# A minibinder on the helical face of ribosomal protein bL17

The binder covers a mostly helical surface of bL17, a protein of the large ribosomal subunit. Leucines and alanines give this surface a nonpolar patch, and several arginines add positive charge.

Target sequence: MRHRKSGRQLNRNSSHRQAMFRNLASALVSHEIIKTTLPKAKELRRVVEPLITLAKVDSVANRRLAFARTRNVETVAKLFNELGPRFAQRAGGYTRILKCGFRAGDNAPMAYIELVDRPEVAEATTEE

Starting binder, 64 residues: EEEYPEEYTEEQMREIFRLFFRENVRRFGKAFLDRVPAVIALFADFPEAKEIFEEEYEKFLASQ

In silico complex, binder last:
Amino acid sequence: MRHRKSGRQLNRNSSHRQAMFRNLASALVSHEIIKTTLPKAKELRRVVEPLITLAKVDSVANRRLAFARTRNVETVAKLFNELGPRFAQRAGGYTRILKCGFRAGDNAPMAYIELVDRPEVAEATTEE
Amino acid sequence: EEEYPEEYTEEQMREIFRLFFRENVRRFGKAFLDRVPAVIALFADFPEAKEIFEEEYEKFLASQ
């Protein structure tokens, strides 16, 4: 459990962080590969992999939980209609992180994060 | 196709967590219980999820 350092400003930052990760999760589910900072890729894995695990069982409760986290109907649809069946036989490890250098300006470590077993290769989409 | 509200109320979220636990433990038994920590972590901003799962687990045990 995270240390209780959260004040009023940290609660607001936490809400913006959640919105950012909702958008990143939707982008990863949609494009199946995105480019982002290495720390964001690692945290995004912790969001997306449980969502894929939920999607392996298609039920009203599981779809509602996935919507509660993602707030995106199209993301929920792809999770349950495509990704759940695709990863049905895999116990975990649905994502792969590939380090890819440093961003100009702030020198942030960058990475691709992708879903494994992709049906076809697509160009990466960079997300912040 | 499920119709989704823009947001669930706290009461709706509580019932969703109960339904989730009950259906999954009935279908998968002990194998589902191994996945509960990941779901709790996914919903860390809803501490009620942990309490609900603990309560539902005791109900499950009592029904054995």

All structures and binding outcomes here come from computation rather than measurement. Each trial applies one or more swaps to the baseline, the best design so far.

## Helix 1 and the target's leucine patch

Trial 1 makes the swap F20M in binder helix 1, where F20 rests against target L54, N62 and L65. Against the baseline, F20M likely loses on binding by a wide margin. The variant has no reliable placement on the target. A flexible methionine probably cannot replace the broad ring that covers the leucines.

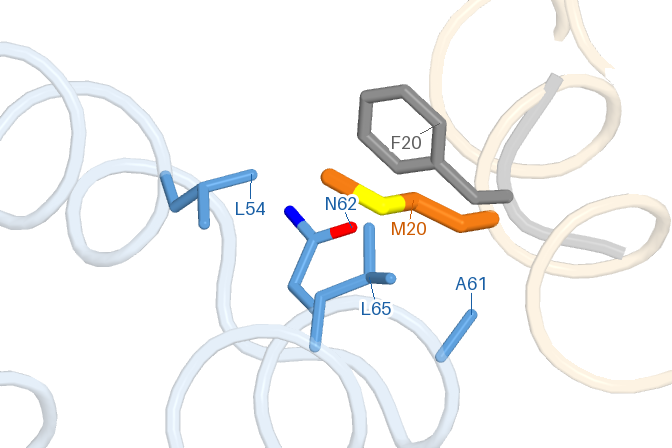
F20M overlaid near target L54, N62 and L65, with the old side chain gray, the new one orange and target residues blue. Only one of the repeated predictions is pictured each time, with dashes for its possible hydrogen bonds; the text goes by what most predictions agree on, which may be fewer bonds.

Trial 2 combines Y4F, I16Y and F20R. Binder Y4, in the N-terminal loop, touches target R63, F67 and V73, while binder I16 meets target R64 and L65, and F20 covers the leucines. For this binder, the set is predicted to hinder binding severely. No dependable complex emerges. Arginine seems ill suited to a nonpolar patch among positive charges, though its effect is not isolated.

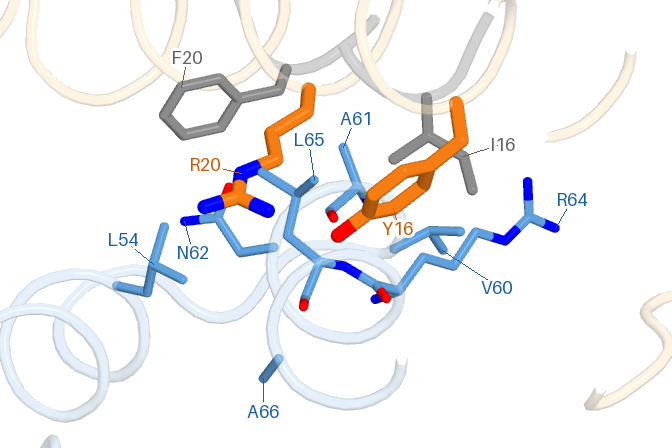
F20R and I16Y overlaid near target L54, A61, R64 and L65.

Trial 3 brings L19E, F43V and F53L. Binder L19 touches target A61, binder F43 follows helix 2 and lies against target L65, A68 and R69, and binder F53 in helix 3 has no lasting contact. When it comes to these swaps, modelled binding gets much worse. The binder sits differently, with E19 grazing target R71, V43 meeting target V73 and L53 still off the interface. Lost nonpolar packing at 19 or 43 could explain the move.

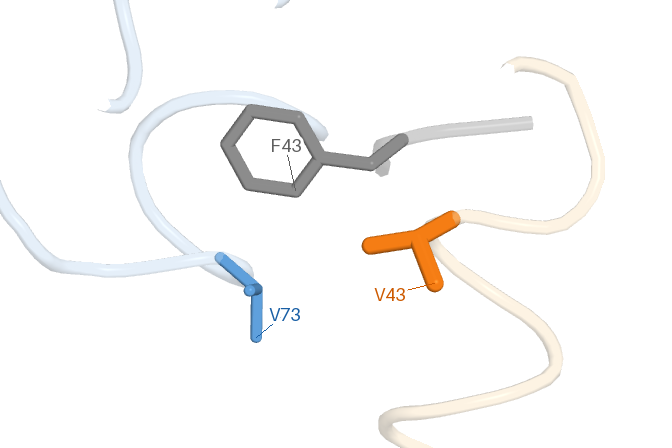
F43V beside target V73, with the earlier binder overlaid on the variant.

Trial 4 joins Y4F and F20I, at the sites described above, with L42V in helix 2. Binder L42 touches target V47, P50, L51 and R69, and makes a backbone hydrogen bond to that arginine. What happens to predicted binding is that it drops sharply. The variant finds no convincing position. The smaller, β-branched residues at 20 and 42 may both underfill the interface and weaken their helices.

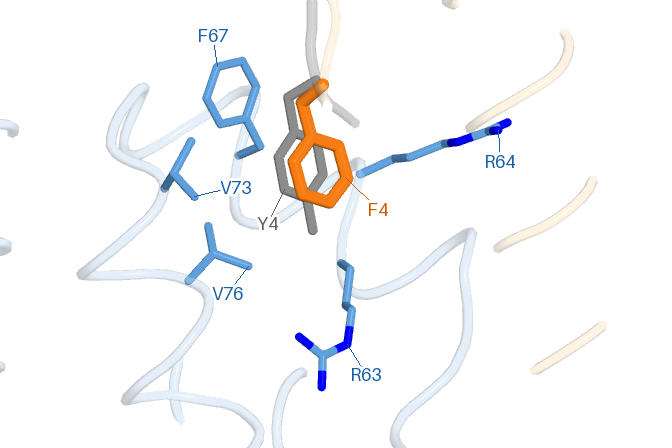
Y4F overlaid near target R63, R64, F67 and V73.

## The N-terminal loop, helix 1 and the target's arginines

Trial 5 tests E2P. Binder E2 lies against target R64 and forms a salt bridge with it. In predicted binding, the E2P variant outperforms the baseline, and it becomes the new baseline. P2 now rests on target R63. Proline may stiffen the loop and fit against the arginine's hydrocarbon stem well enough to outweigh the lost salt bridge.

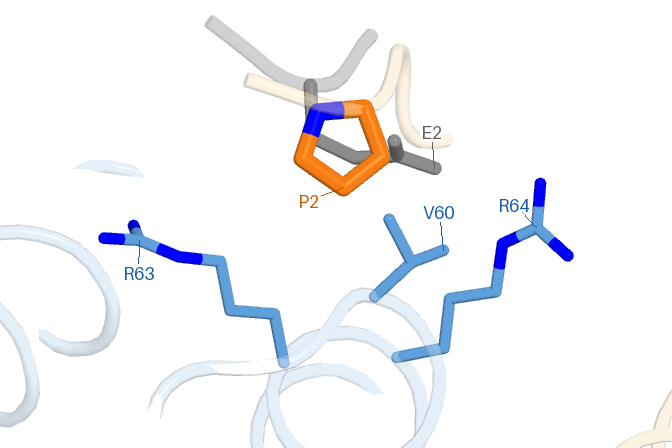
E2P with target V60, R63 and R64.

Trial 6 applies E7R, I16M and R27F. Binder E7 forms a salt bridge with target R71, I16 sits on the contact face of helix 1, and binder loop residue R27 just brushes target V57. Against the baseline, this trio likely loses heavily on binding. Its position on the target is uncertain. Turning an attraction to R71 into repulsion is one plausible cause.

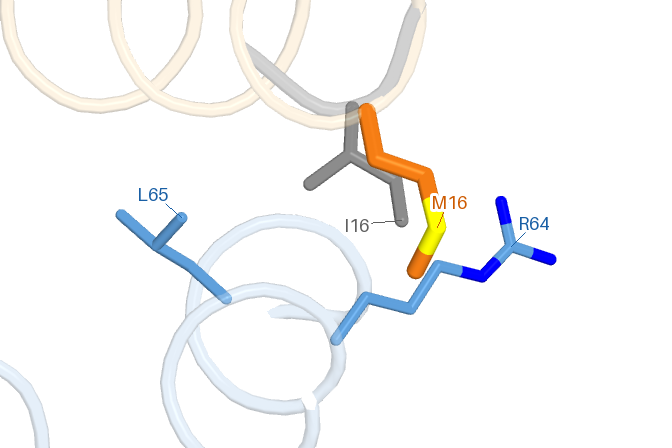
I16M overlaid near target R64 and L65.

Trial 7 takes L19E alone. In this baseline, binder L19 has no consistent target contact. For this binder, L19E is expected to hinder binding. E19 forms a salt bridge with target R71, and the binder adopts a different arrangement. The new charge pair may come at the cost of a better overall fit.

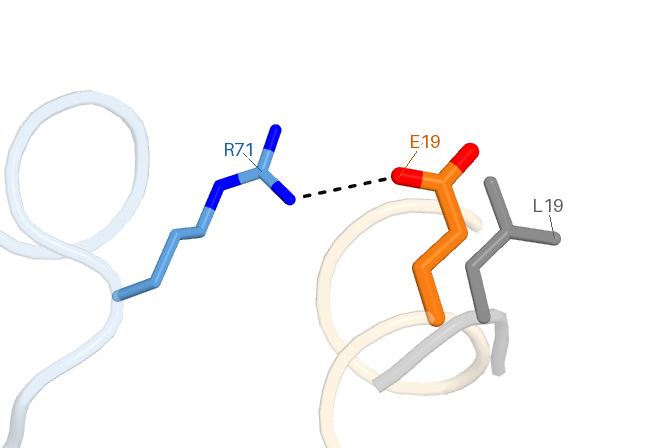
L19E beside target R71, with the earlier binder overlaid on the variant.

## Helices 2 and 3 and the loop between them

Trial 8 makes A49I in binder helix 3, where the alanine keeps no contact with the target. When it comes to A49I, computed binding gets far worse. No clear bound arrangement appears, and the contacts do not explain why.

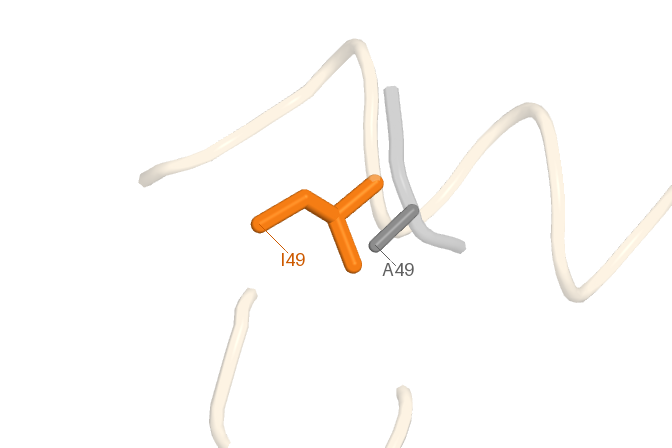
A49I overlaid on the baseline, with no target residue near enough to draw.

Trial 9 tests I40E in binder helix 2, another position without a steady partner on the target. Predicted binding goes down steeply with this swap. The binder cannot be placed reliably. I40 may support the binder's own nonpolar packing, which a charge would disturb.

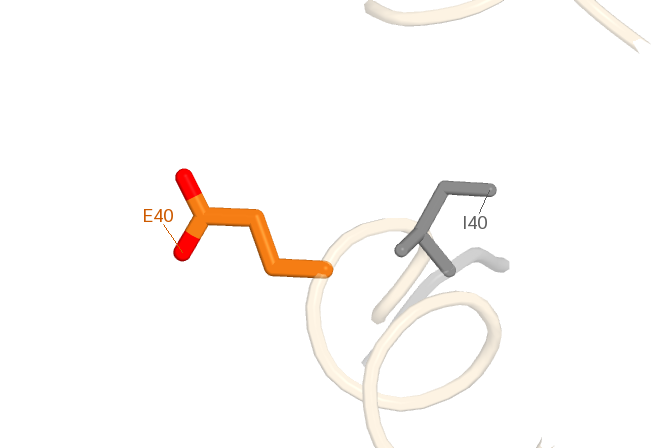
I40E overlaid on the baseline, with no target residue in drawing range.

Trial 10 combines F43H, D45L and E48K. In the binder's loop, F43 covers target L65, A68 and R69, and D45 touches target Q18. Binder E48 in helix 3 has no regular contact. The variant's modelled binding falls far short of the baseline's, and no trustworthy complex results. A smaller, more polar ring at 43 may suit the patch poorly, but the other swaps could contribute.

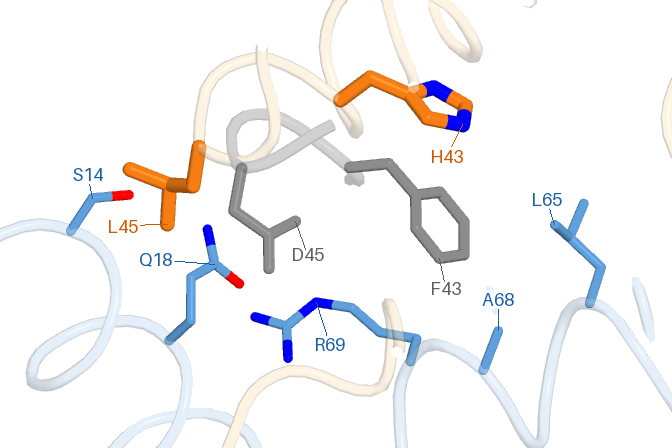
F43H and D45L overlaid near target Q18, L65, A68 and R69.

Trial 11 makes the loop swaps P5H, Y8Q and D45Q. Binder P5 skims target F67, binder Y8 lies on target F67 and A68, and binder D45 meets target Q18. Against the baseline, these swaps likely lose badly on binding. The placement is unresolved. Removing the aromatic ring of Y8 is a reasonable suspect, though it is not tested alone.

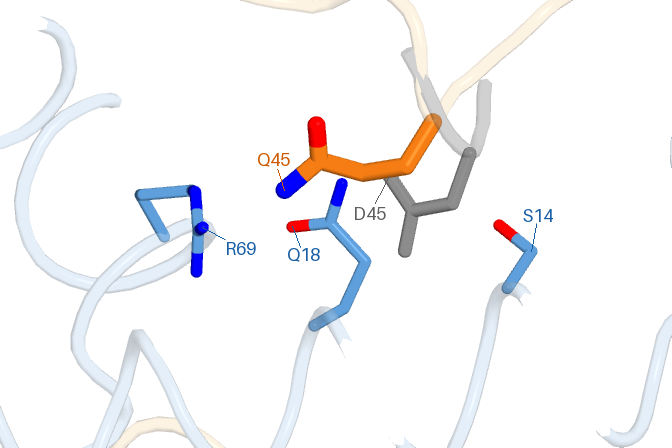
D45Q overlaid near target S14, Q18 and R69.

Trial 12 isolates F43V, replacing the ring that contacts target L65, A68 and R69. For this binder, F43V is predicted to hinder binding greatly. The variant has no well-defined seat on the target. Valine is probably too short to span these residues, which fits the earlier losses with valine or histidine here.

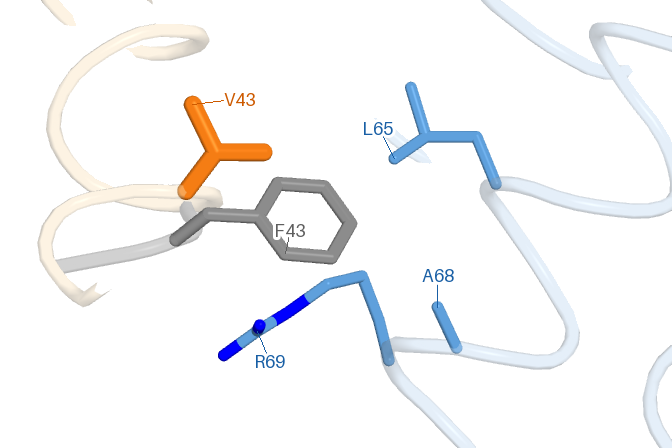
F43V with target L65, A68 and R69.

## The N-terminus and the helical contact face

Trial 13 brings E1Q at the binder's N-terminus, P37R in helix 2 and A49I in helix 3. None of the old residues holds a steady target contact. When it comes to this combination, predicted binding gets better, and all three swaps enter the baseline.

Q1 lightly touches target R63 and N81, while binder R37 and I49 stay off the interface. Contacts appear elsewhere: binder L19 with target A61, binder R35 with target V57, and binder A38 with target T53. Removing a proline may let helix 2 settle more closely, but no single swap can take the credit. A49I is strongly unfavorable alone in trial 8, so its effect seems to be altered or offset by its companions.

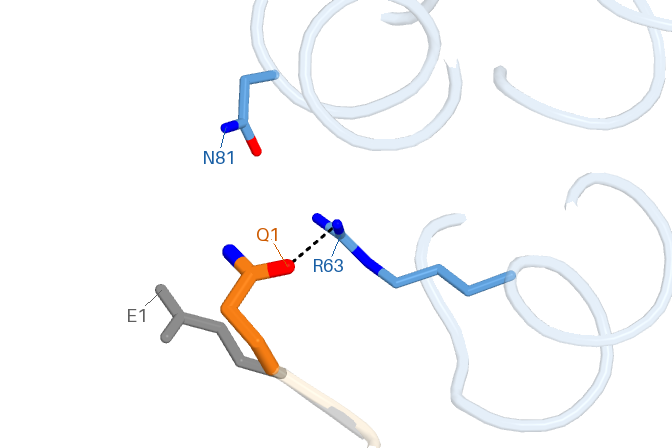
E1Q with target R63 and N81.

Trial 14 applies E6Q, L19M and D45N. Binder E6 grazes target F67 and R71, binder L19 rests on target A61, and binder D45 now forms a salt bridge with target R69. What happens to computed binding is that it falls a long way. The binder relocates, with Q6 lying against target R45 and making hydrogen bonds through backbone atoms to target R45 and I97. M19 and N45 have no lasting contacts. Losing the salt bridge may help release the original arrangement.

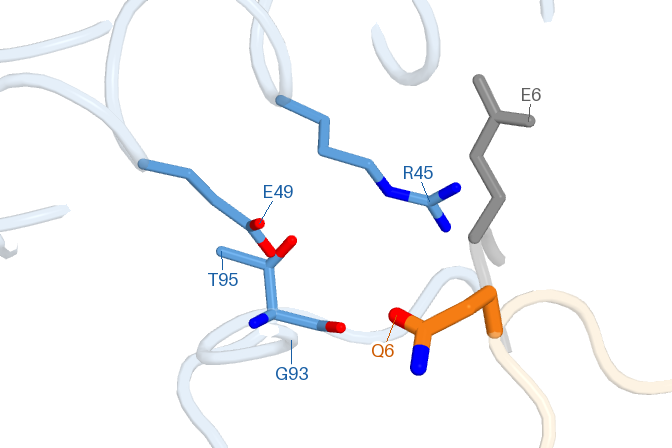
E6Q near target R45, E49, G93 and T95, with the earlier binder overlaid on the variant.

Trial 15 combines E6D, at that same lightly engaged loop position, with E23H and V39L. Binder E23 in helix 1 hydrogen-bonds to target S59, and binder V39 in helix 2 touches target L65. The variant's predicted binding greatly underperforms the baseline's. No credible placement is found. Histidine may break the hydrogen bond, or leucine may crowd the packing around L65.

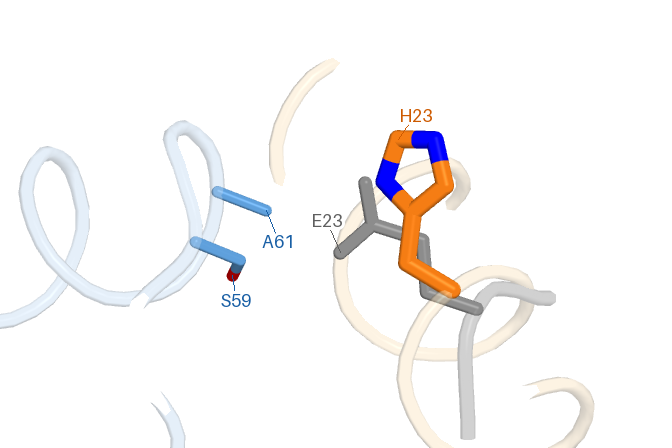
E23H overlaid near target S59 and A61.

Trial 16 tests F20G, where the binder's ring lies across target L54 and L65. Against the baseline, F20G likely loses on binding by a large amount. The bound position is again uncertain. Glycine removes the side chain and may loosen helix 1. Together with the methionine, arginine and isoleucine variants, this suggests that the site needs a large, flat, nonpolar group.

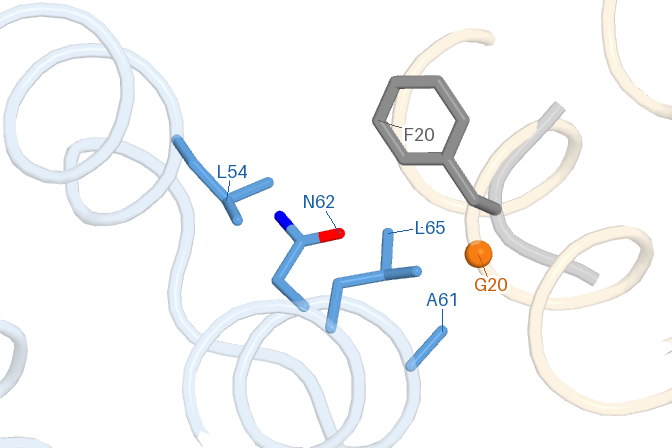
F20G overlaid near target L54, A61, N62 and L65.

## The whole interface

The best design is the one from trial 13, carrying E1Q, E2P, P37R and A49I. Its predicted binding is far better than that of the starting binder, and its modelled interface is well defined.

Final sequence: QPEYPEEYTEEQMREIFRLFFRENVRRFGKAFLDRVRAVIALFADFPEIKEIFEEEYEKFLASQ

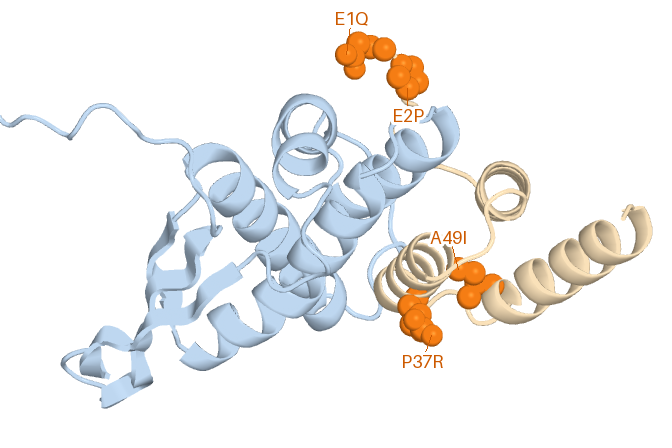
The final complex, with the target pale blue, the binder pale orange and side chains that differ from the start as orange spheres.

The predictions favor a binder that covers target L54, L65 and A68 with nonpolar side chains. Single swaps give the clearest support to phenylalanine at binder positions 20 and 43. Binder M13, I16, F17, L19, V39 and L42 extend this surface, and the rings of Y4 and Y8 lie along the target helix that carries R64. Around the edge, the modelled complex pairs acidic binder residues with polar partners: E7 with target R71, D45 with target R69 and E23 with target S59. These three are changed only alongside other swaps, so their individual worth is less certain.

The predicted gains come from outside the nonpolar center, through proline at binder position 2 and the combined swaps at 1, 37 and 49. The predictions argue against smaller or polar residues at binder positions 20 and 43, and against glutamate at 19 or 40. A new salt bridge or hydrogen bond that comes with a shifted binder does not improve predicted binding here, so the favored designs keep the nonpolar face in place.